A helical minibinder against a VRR-NUC domain-containing protein

The surface that the binder covers on this VRR-NUC domain-containing protein runs across several beta strands, over neighbouring loops and onto the side of a helix. It mixes aliphatic and aromatic side chains with scattered polar groups. The 68-residue binder lies against it with two helices joined by a loop. All structures and binding effects described here are computed, and none has been measured.

Target sequence: MQNLSEHKHAILFANWLRENNYTFHHSPNETFTKFHNVRRKNTLEGVSKGFPDYCIILKRGSLLFIELKKERGKKGGLNGSKISPEQDNWISQLGNLDNVGAYFAHGFEEAKRIVMECENL

Starting binder sequence: NEDEEEVHRRLDRIQRIVYLIFGLDEPLEPSDPEYQRLFQELVREIKENAPFFKEFARKALEERKANQ

Computed backbone of the complex, before any changes:
């Protein structure tokens, strides 16, 4: 159930990016958790779980990497979502590069907000 | 169009390097010489492509203004 919600947010975000004419590359590891053939395809291509989900060219020319996570819980927590040491590591290292942003985004609305804020900076 | 296809090829190259470091079942450790080599390649690819991405974004903005 949570994976379905996360997948819906990924579709909404991709559609929003297309509607707003952003150029982006989405990782082949798209997690359609209800579609066994999608999971088998990702395994055959040597692709692991969604990481990083998106690489976006901002309209000001910077790169933005976004890892889409579950929506936050009612108290603003991670709602059972885990941030692995590997994910913390690449976020930090990519985010330190000039003209590169890297963020976790908990759901479509947060991902959209991050893109808009990065464009305004 | 041809510029858009080229942008996707360049982004794909960058994302594949990220996968080689972080995205496989056994991510590389920072202490691994292969991690260091690949991360340096990633930094180089981002730097070398930055002018192209910046010009692409500038052209897209100008085209939008002309079409309003």
């Amino acid at each position: 159930m949570q994976n379905l919600s996360e997948h819906k947010h990924a579709i909404l975000f991709a559609n929003w990016l297309r509607e707003n004419n952003y150029t982006f590359h989405h990782s082949p590891n798209e997690t359609f958790t209800k579609f066994h053939n999608v999971r088998r395809k990702n395994t055959l291509e040597g692709v692991s779980k969604g990481f990083p989900d998106y690489c976006i060219i901002l309209k000001r020319g910077s790169l933005l990497f976004i890892e889409l996570k579950k929506e936050r819980g009612k108290k603003g927590g991670l709602n059972g979502s885990k941030i692995s040491p590997e994910q913390d590591n690449w976020i930090s290292q990519l985010g330190n590069l000039d003209n590169v942003g890297a963020y976790f985004a908990h759901g479509f609305e947060e991902a959209k907000r991050i893109v808009m804020e990065c464009e305004n900076l | 169009n041809e510029d858009e296809e080229e942008v996707h090829r360049r982004l794909d190259r960058i994302q594949r390097i990220v996968y080689l470091i972080f995205g496989l079942d056994e991510p590389l450790e920072p202490s691994d010489p292969e991690y260091q080599r690949l991360f340096q390649e990633l930094v180089r690819e981002i730097k070398e492509n930055a002018p192209f991405f910046k010009e692409f974004a500038r052209k897209a903005l100008e085209e939008r203004k002309a079409n309003q």

Each mutant is built on, and compared with, the best design so far, called the reference. The starting design is the first reference, and every change is in the binder.

1. F39M replaces a phenylalanine in the second helix that packs against target Q93. The mutant is predicted to be detrimental to binding and is set aside. It has no reliable docked arrangement, so its new contacts are unknown. Methionine is hydrophobic but flexible, and it may be a poor substitute for a flat, rigid ring lying against the target helix.

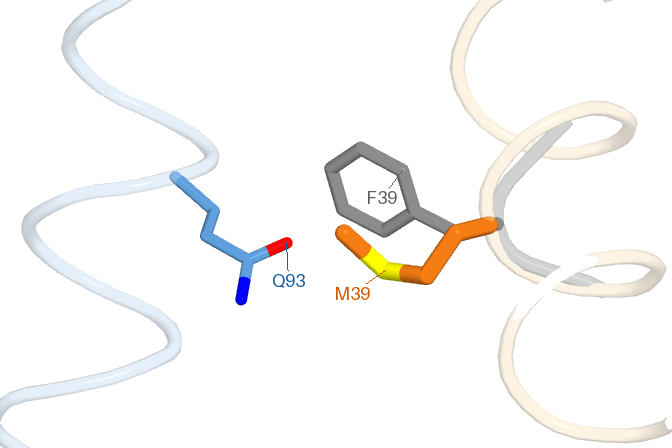
F39M near target Q93, overlaid on the earlier design's pose, with the old side chain in gray, the new one in orange and target residues in blue. Here and below, any dashes link polar atoms that lie close in one sampled model; the description keeps to bonds found in a majority of the models.

2. Q15K changes a first-helix glutamine that rests on target H25 and C55. The predicted verdict is a loss, and the model cannot place the mutant with confidence. Glutamine is neutral and can both donate and accept hydrogen bonds. Lysine is longer, charged and only a donor, which may suit this partly enclosed site less well.

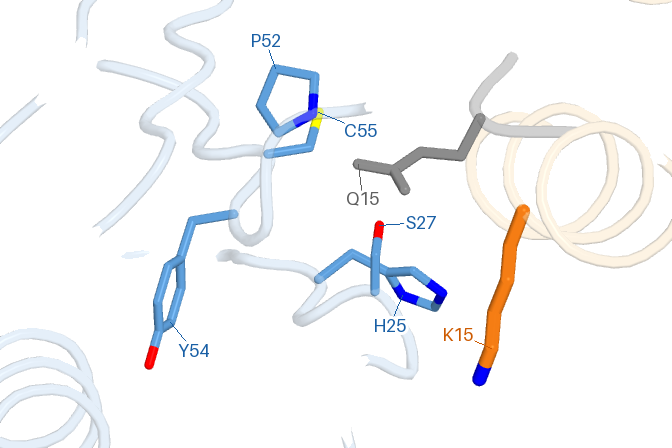
Q15K with target H25, S27, P52, Y54 and C55.

3. L11R alters a first-helix leucine that packs on target H25 and I57. Computed binding is weakened relative to the reference, and no dependable pose emerges. A likely reason is that leucine fits compactly against these strand residues, whereas arginine is longer and brings a charge that is costly to shield from water.

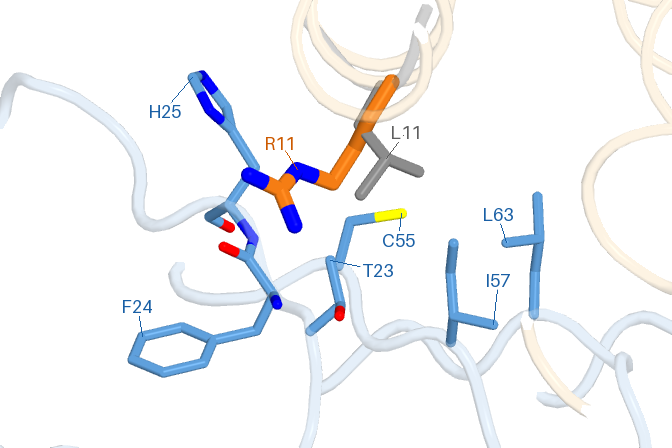
L11R overlaid on the earlier design's pose, among target T23, F24, H25, C55, I57 and L63.

4. V18P+A57G changes both helices. Binder V18 touches target F51, P52 and F65, and binder A57 touches target K59. The pair is predicted to be detrimental, with its position on the target left uncertain. Proline lacks the backbone NH needed within a helix, and glycine makes a helix more flexible. Either could loosen the binding surface, and their effects cannot be separated.

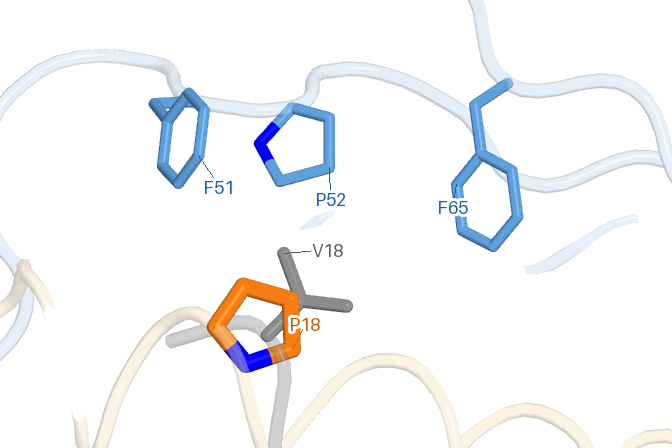
V18P overlaid on the earlier design's pose, beside target F51, P52 and F65.

5. G23L+V43W enlarges two binder residues. G23, in the loop, only grazes target S48 and F51, while V43, in the second helix, packs on target L97. The computed verdict is a loss, without a trustworthy model of the complex. Tryptophan may be too large for the space that valine fills, or the loop may need a backbone shape that glycine adopts more easily than leucine.

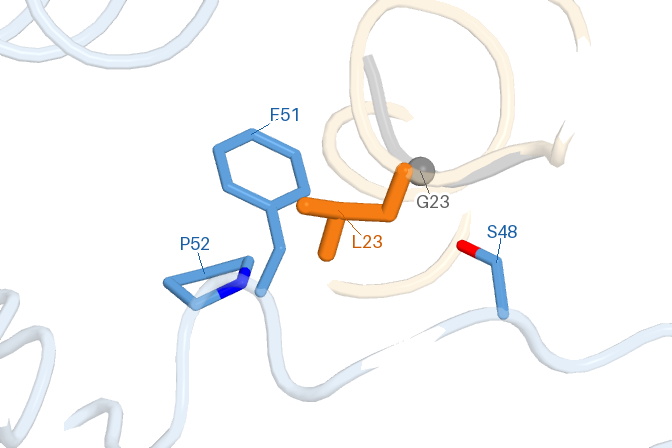
G23L overlaid on the earlier design's pose, near target S48, F51 and P52.

6. L24Q+K54E changes binder L24, a loop residue with no lasting target contact, and binder K54, a second-helix residue that brushes target R60 and G61. Predicted binding is weaker than that of the reference, and the mutant is not docked reliably. A glutamate near an arginine might look favorable, but the pair shows no such benefit. The sparse original contacts do not explain the result.

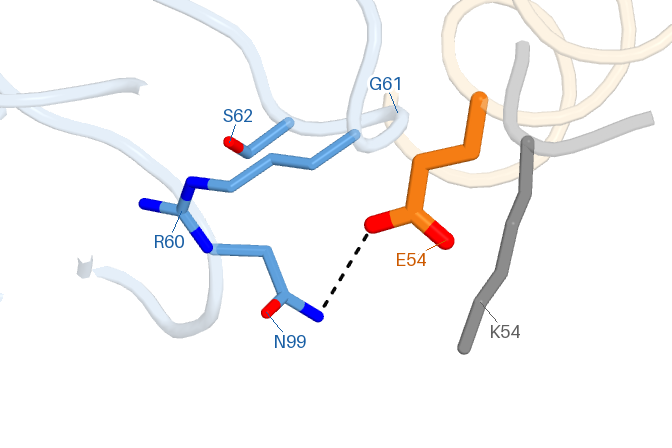
K54E with target R60, G61, S62 and N99.

7. L11F puts an aromatic ring in place of the binder leucine that lies on target H25 and I57. This mutant is expected to be detrimental, and it too lacks a well-defined pose. Since both arginine and phenylalanine fare worse here, hydrophobicity alone seems insufficient. The site probably favors the size and branched shape of leucine.

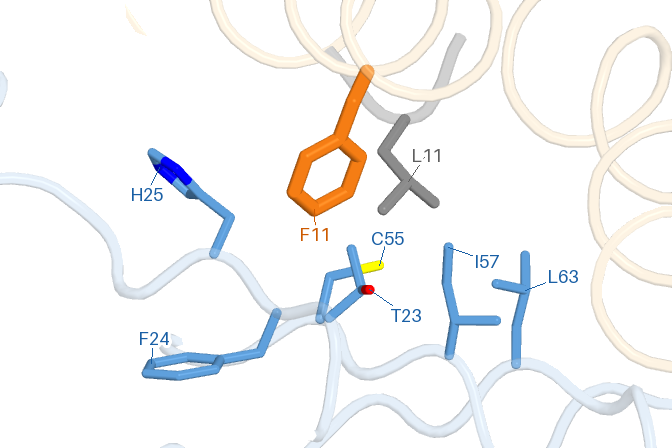
L11F among target T23, F24, H25, C55, I57 and L63.

8. Y35W replaces a second-helix tyrosine that makes only glancing contact with target N89 and Q93. The prediction is a loss, with no settled placement of the binder. Such light contacts offer little explanation. Tyrosine may help to organize the binder near its loop in a way that a differently shaped side chain does not.

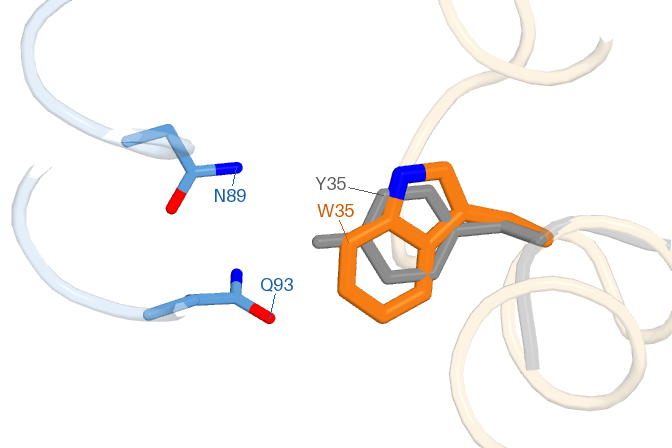
Y35W overlaid on the earlier design's pose, near target N89 and Q93.

9. F22R changes the phenylalanine at the end of the first helix, which packs against target F51 and W90. Modelled binding is weakened relative to the reference, and the binding mode becomes uncertain. The change removes a ring from a cluster of aromatic side chains. Arginine can stack on such rings, but here it apparently does not make up for the lost nonpolar packing.

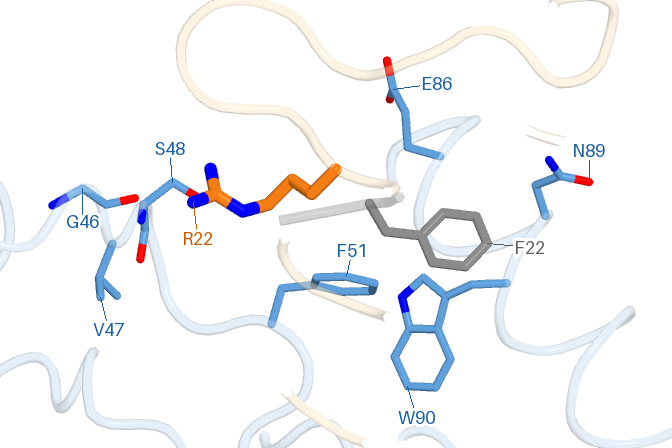
F22R overlaid on the earlier design's pose, with target residues including S48, F51, E86, N89 and W90.

10. I14T+F53Y adds a hydroxyl group to each helix. Binder I14 lightly touches target L63 and F65, and binder F53 packs on target I57 and L63. The combination is predicted to be detrimental and gives no convincing pose, so the starting design remains the reference. A tyrosine hydroxyl could be hard to accommodate against two aliphatic side chains, although this mutant cannot show which change is responsible.

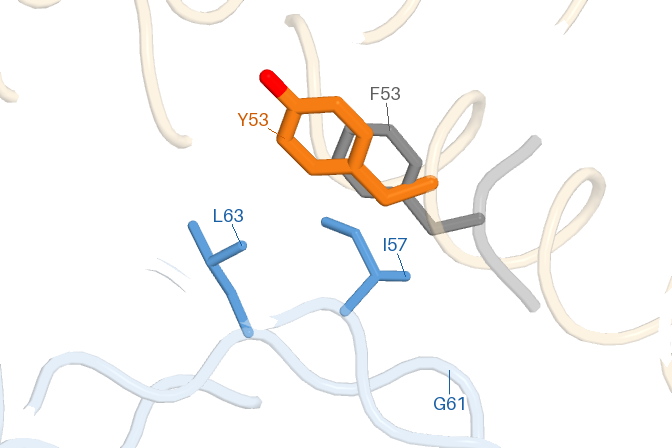
F53Y with target I57, G61 and L63.

11. V7A shortens a first-helix valine that only skims target T23 and I57. The predicted verdict is a large gain, and the mutant becomes the reference. Alanine touches the same two residues just as lightly, so the differences lie elsewhere. Binder R16 now packs on target F32 and binder F56 on target I57, while binder Q15 loses its contact with target C55. Alanine favors helices more than beta-branched valine does, and it takes less room. It may therefore steady the first helix or let the binder settle differently on the strands.

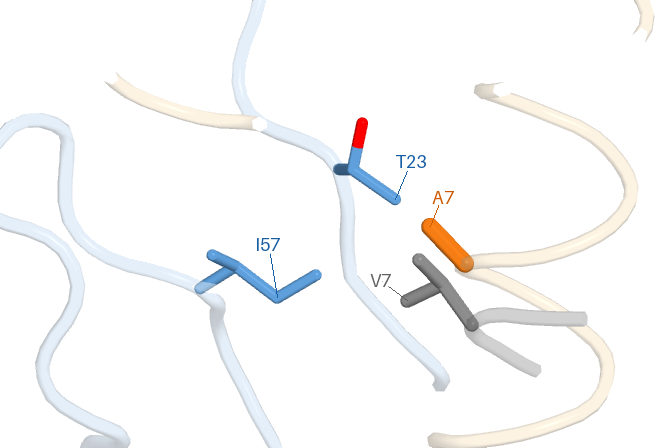
V7A with target T23 and I57.

12. L24R+A57L is built on the V7A reference. Binder L24 has no persistent target contact, and binder A57 lies against target K59. Computed binding is greatly weakened, and no credible complex is obtained. Leucine may crowd the target loop that alanine approaches closely, but the new charge in the binder loop could also contribute.

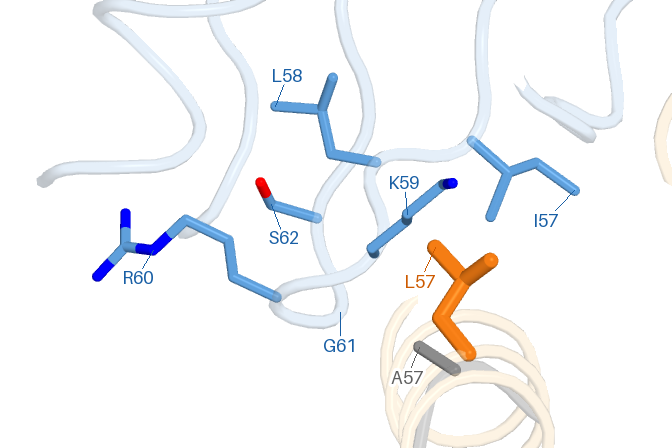
A57L beside the target segment from I57 to S62, including K59.

13. L38Y changes a second-helix leucine that has no stable contact with the target. The mutant is predicted to be detrimental and is not kept. Tyrosine also makes no steady contact, and binder Q15 gains a hydrogen bond to target H25. These contacts do not account for the decline, which may arise from packing within the binder. An added hydrogen bond does not by itself mark a better design.

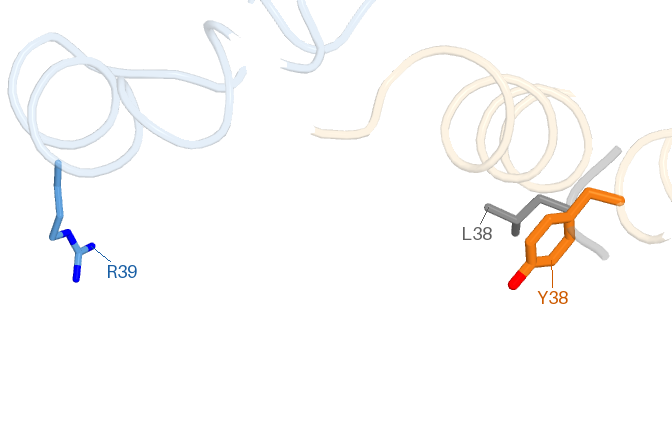
L38Y with target R39.

14. Y35S+A57D makes two changes in the second helix. Binder Y35 has a marginal contact with target Q93, and binder A57 packs on target K59. The computed verdict is a large loss, and the binder cannot be positioned reliably. Aspartate could in principle pair with the lysine, but it favors helices much less than alanine, and serine gives up the whole tyrosine ring. Every mutant altering binder position 35 or 57 has fared worse, although position 57 is never changed alone.

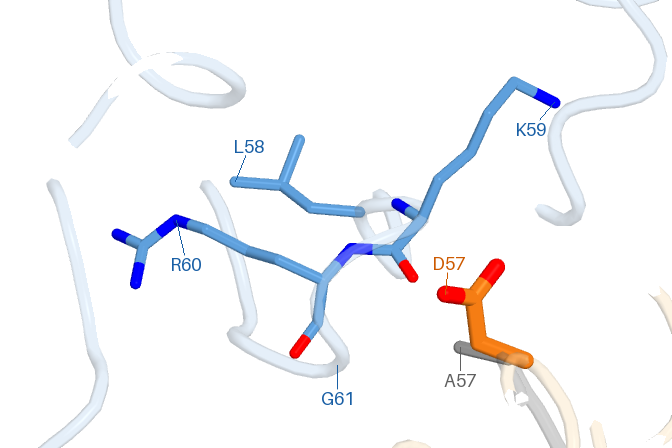
A57D overlaid on the earlier design's pose, near target L58, K59, R60 and G61.

15. Q15N+F53M changes one contact in each helix. In the reference, binder Q15 packs on target H25 and S27 and hydrogen-bonds to the backbone of target D53, while binder F53 packs on target I57 and L63. Predicted binding is much weaker, with no secure pose. Asparagine keeps the amide but may be too short to reach the backbone, and methionine lacks the ring. Together with the Q15K and F53Y results, this suggests that both sites are selective, though neither change is isolated here.

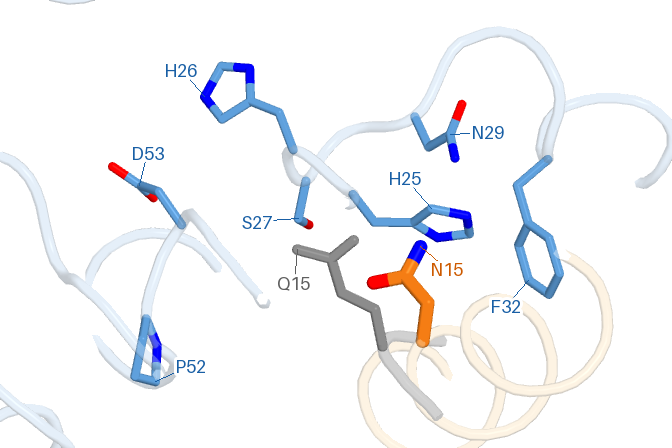
Q15N with target residues including H25, S27, P52 and D53.

16. L24Y+R64E changes binder L24, which has no regular target contact, and binder R64, whose positive charge sits near that of target K59. The mutant is predicted to be essentially inconsequential, and neither change is carried forward. Binder Y24 packs on target K49, and binder E64 forms a salt bridge with target K59. Both contacts look favorable, but they are probably exposed at the rim, where water competes and the net benefit is small. Opposing effects of the two changes are also possible.

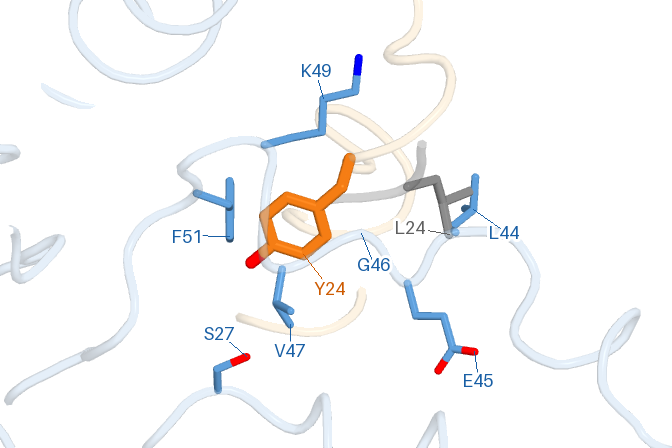
L24Y with target residues including L44, E45, K49 and F51.

17. I14T+V18N makes two neighbouring first-helix positions more polar. Binder I14 is in slight contact with target L63 and F65, and binder V18 packs on target P52 and F65. The predicted verdict is a large gain, and the mutant becomes the reference. Binder T14 now packs on target F65, while binder N18 packs on target P52 and W90 and hydrogen-bonds to W90. Binder Q15 regains target C55 and bonds to the backbone of target P52. Binder F22 adds a contact with target E86, and binder I46 loses target V100.

Asparagine plausibly supplies a partner for the tryptophan ring NH, which neither valine nor proline side chains can do, and the smaller threonine may let the helix sit closer. Neither change is tested alone, so the credit belongs to the pair. I14T also appears in the unfavorable mutant with F53Y, which suggests that the accompanying change matters.

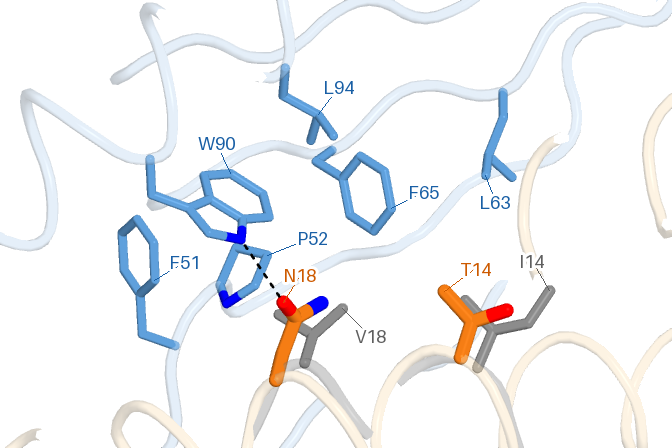
I14T+V18N with target F51, P52, L63, F65, W90 and L94.

The best design overall is V7A+I14T+V18N. It is predicted to bind far better than the starting design, and its interface is modelled with confidence.

Final binder sequence: NEDEEEAHRRLDRTQRINYLIFGLDEPLEPSDPEYQRLFQELVREIKENAPFFKEFARKALEERKANQ

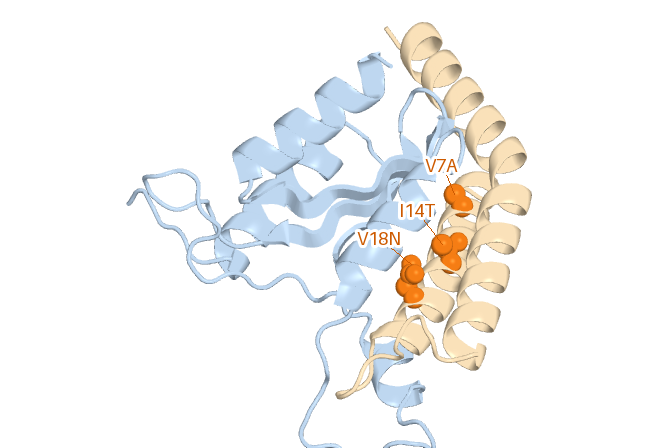
The final complex, with the target in pale blue, the binder in pale orange and the side chains that differ from the start as orange spheres.

On this target, the predictions favor closely fitted nonpolar side chains with a few well-placed polar groups. In the binder's first helix, that means leucine at 11 against target H25, C55 and I57, and phenylalanine at 22 against target F51 and W90. Between them, the preferred set is glutamine at 15, reaching the target backbone, with threonine at 14 on target F65 and asparagine at 18 bonded to target W90. A small, helix-forming alanine is favored at binder position 7. Binder D12 and Y19 hydrogen-bond to target H25 and S27, but neither is varied.

In the second helix, the predictions favor phenylalanine at binder position 39, against target W90, Q93 and L94, and tyrosine at 35. With less certainty, because they are changed only in pairs, they favor keeping binder V43 on target L97, binder F53 on target I57 and L63, and binder A57 beside target K59. They argue against positive charge at binder positions 11, 15 and 22, against larger rings at 11, 35 and 38, and probably against helix-breaking residues. Extra contacts at the rim bring no clear predicted benefit in the mutant that adds them.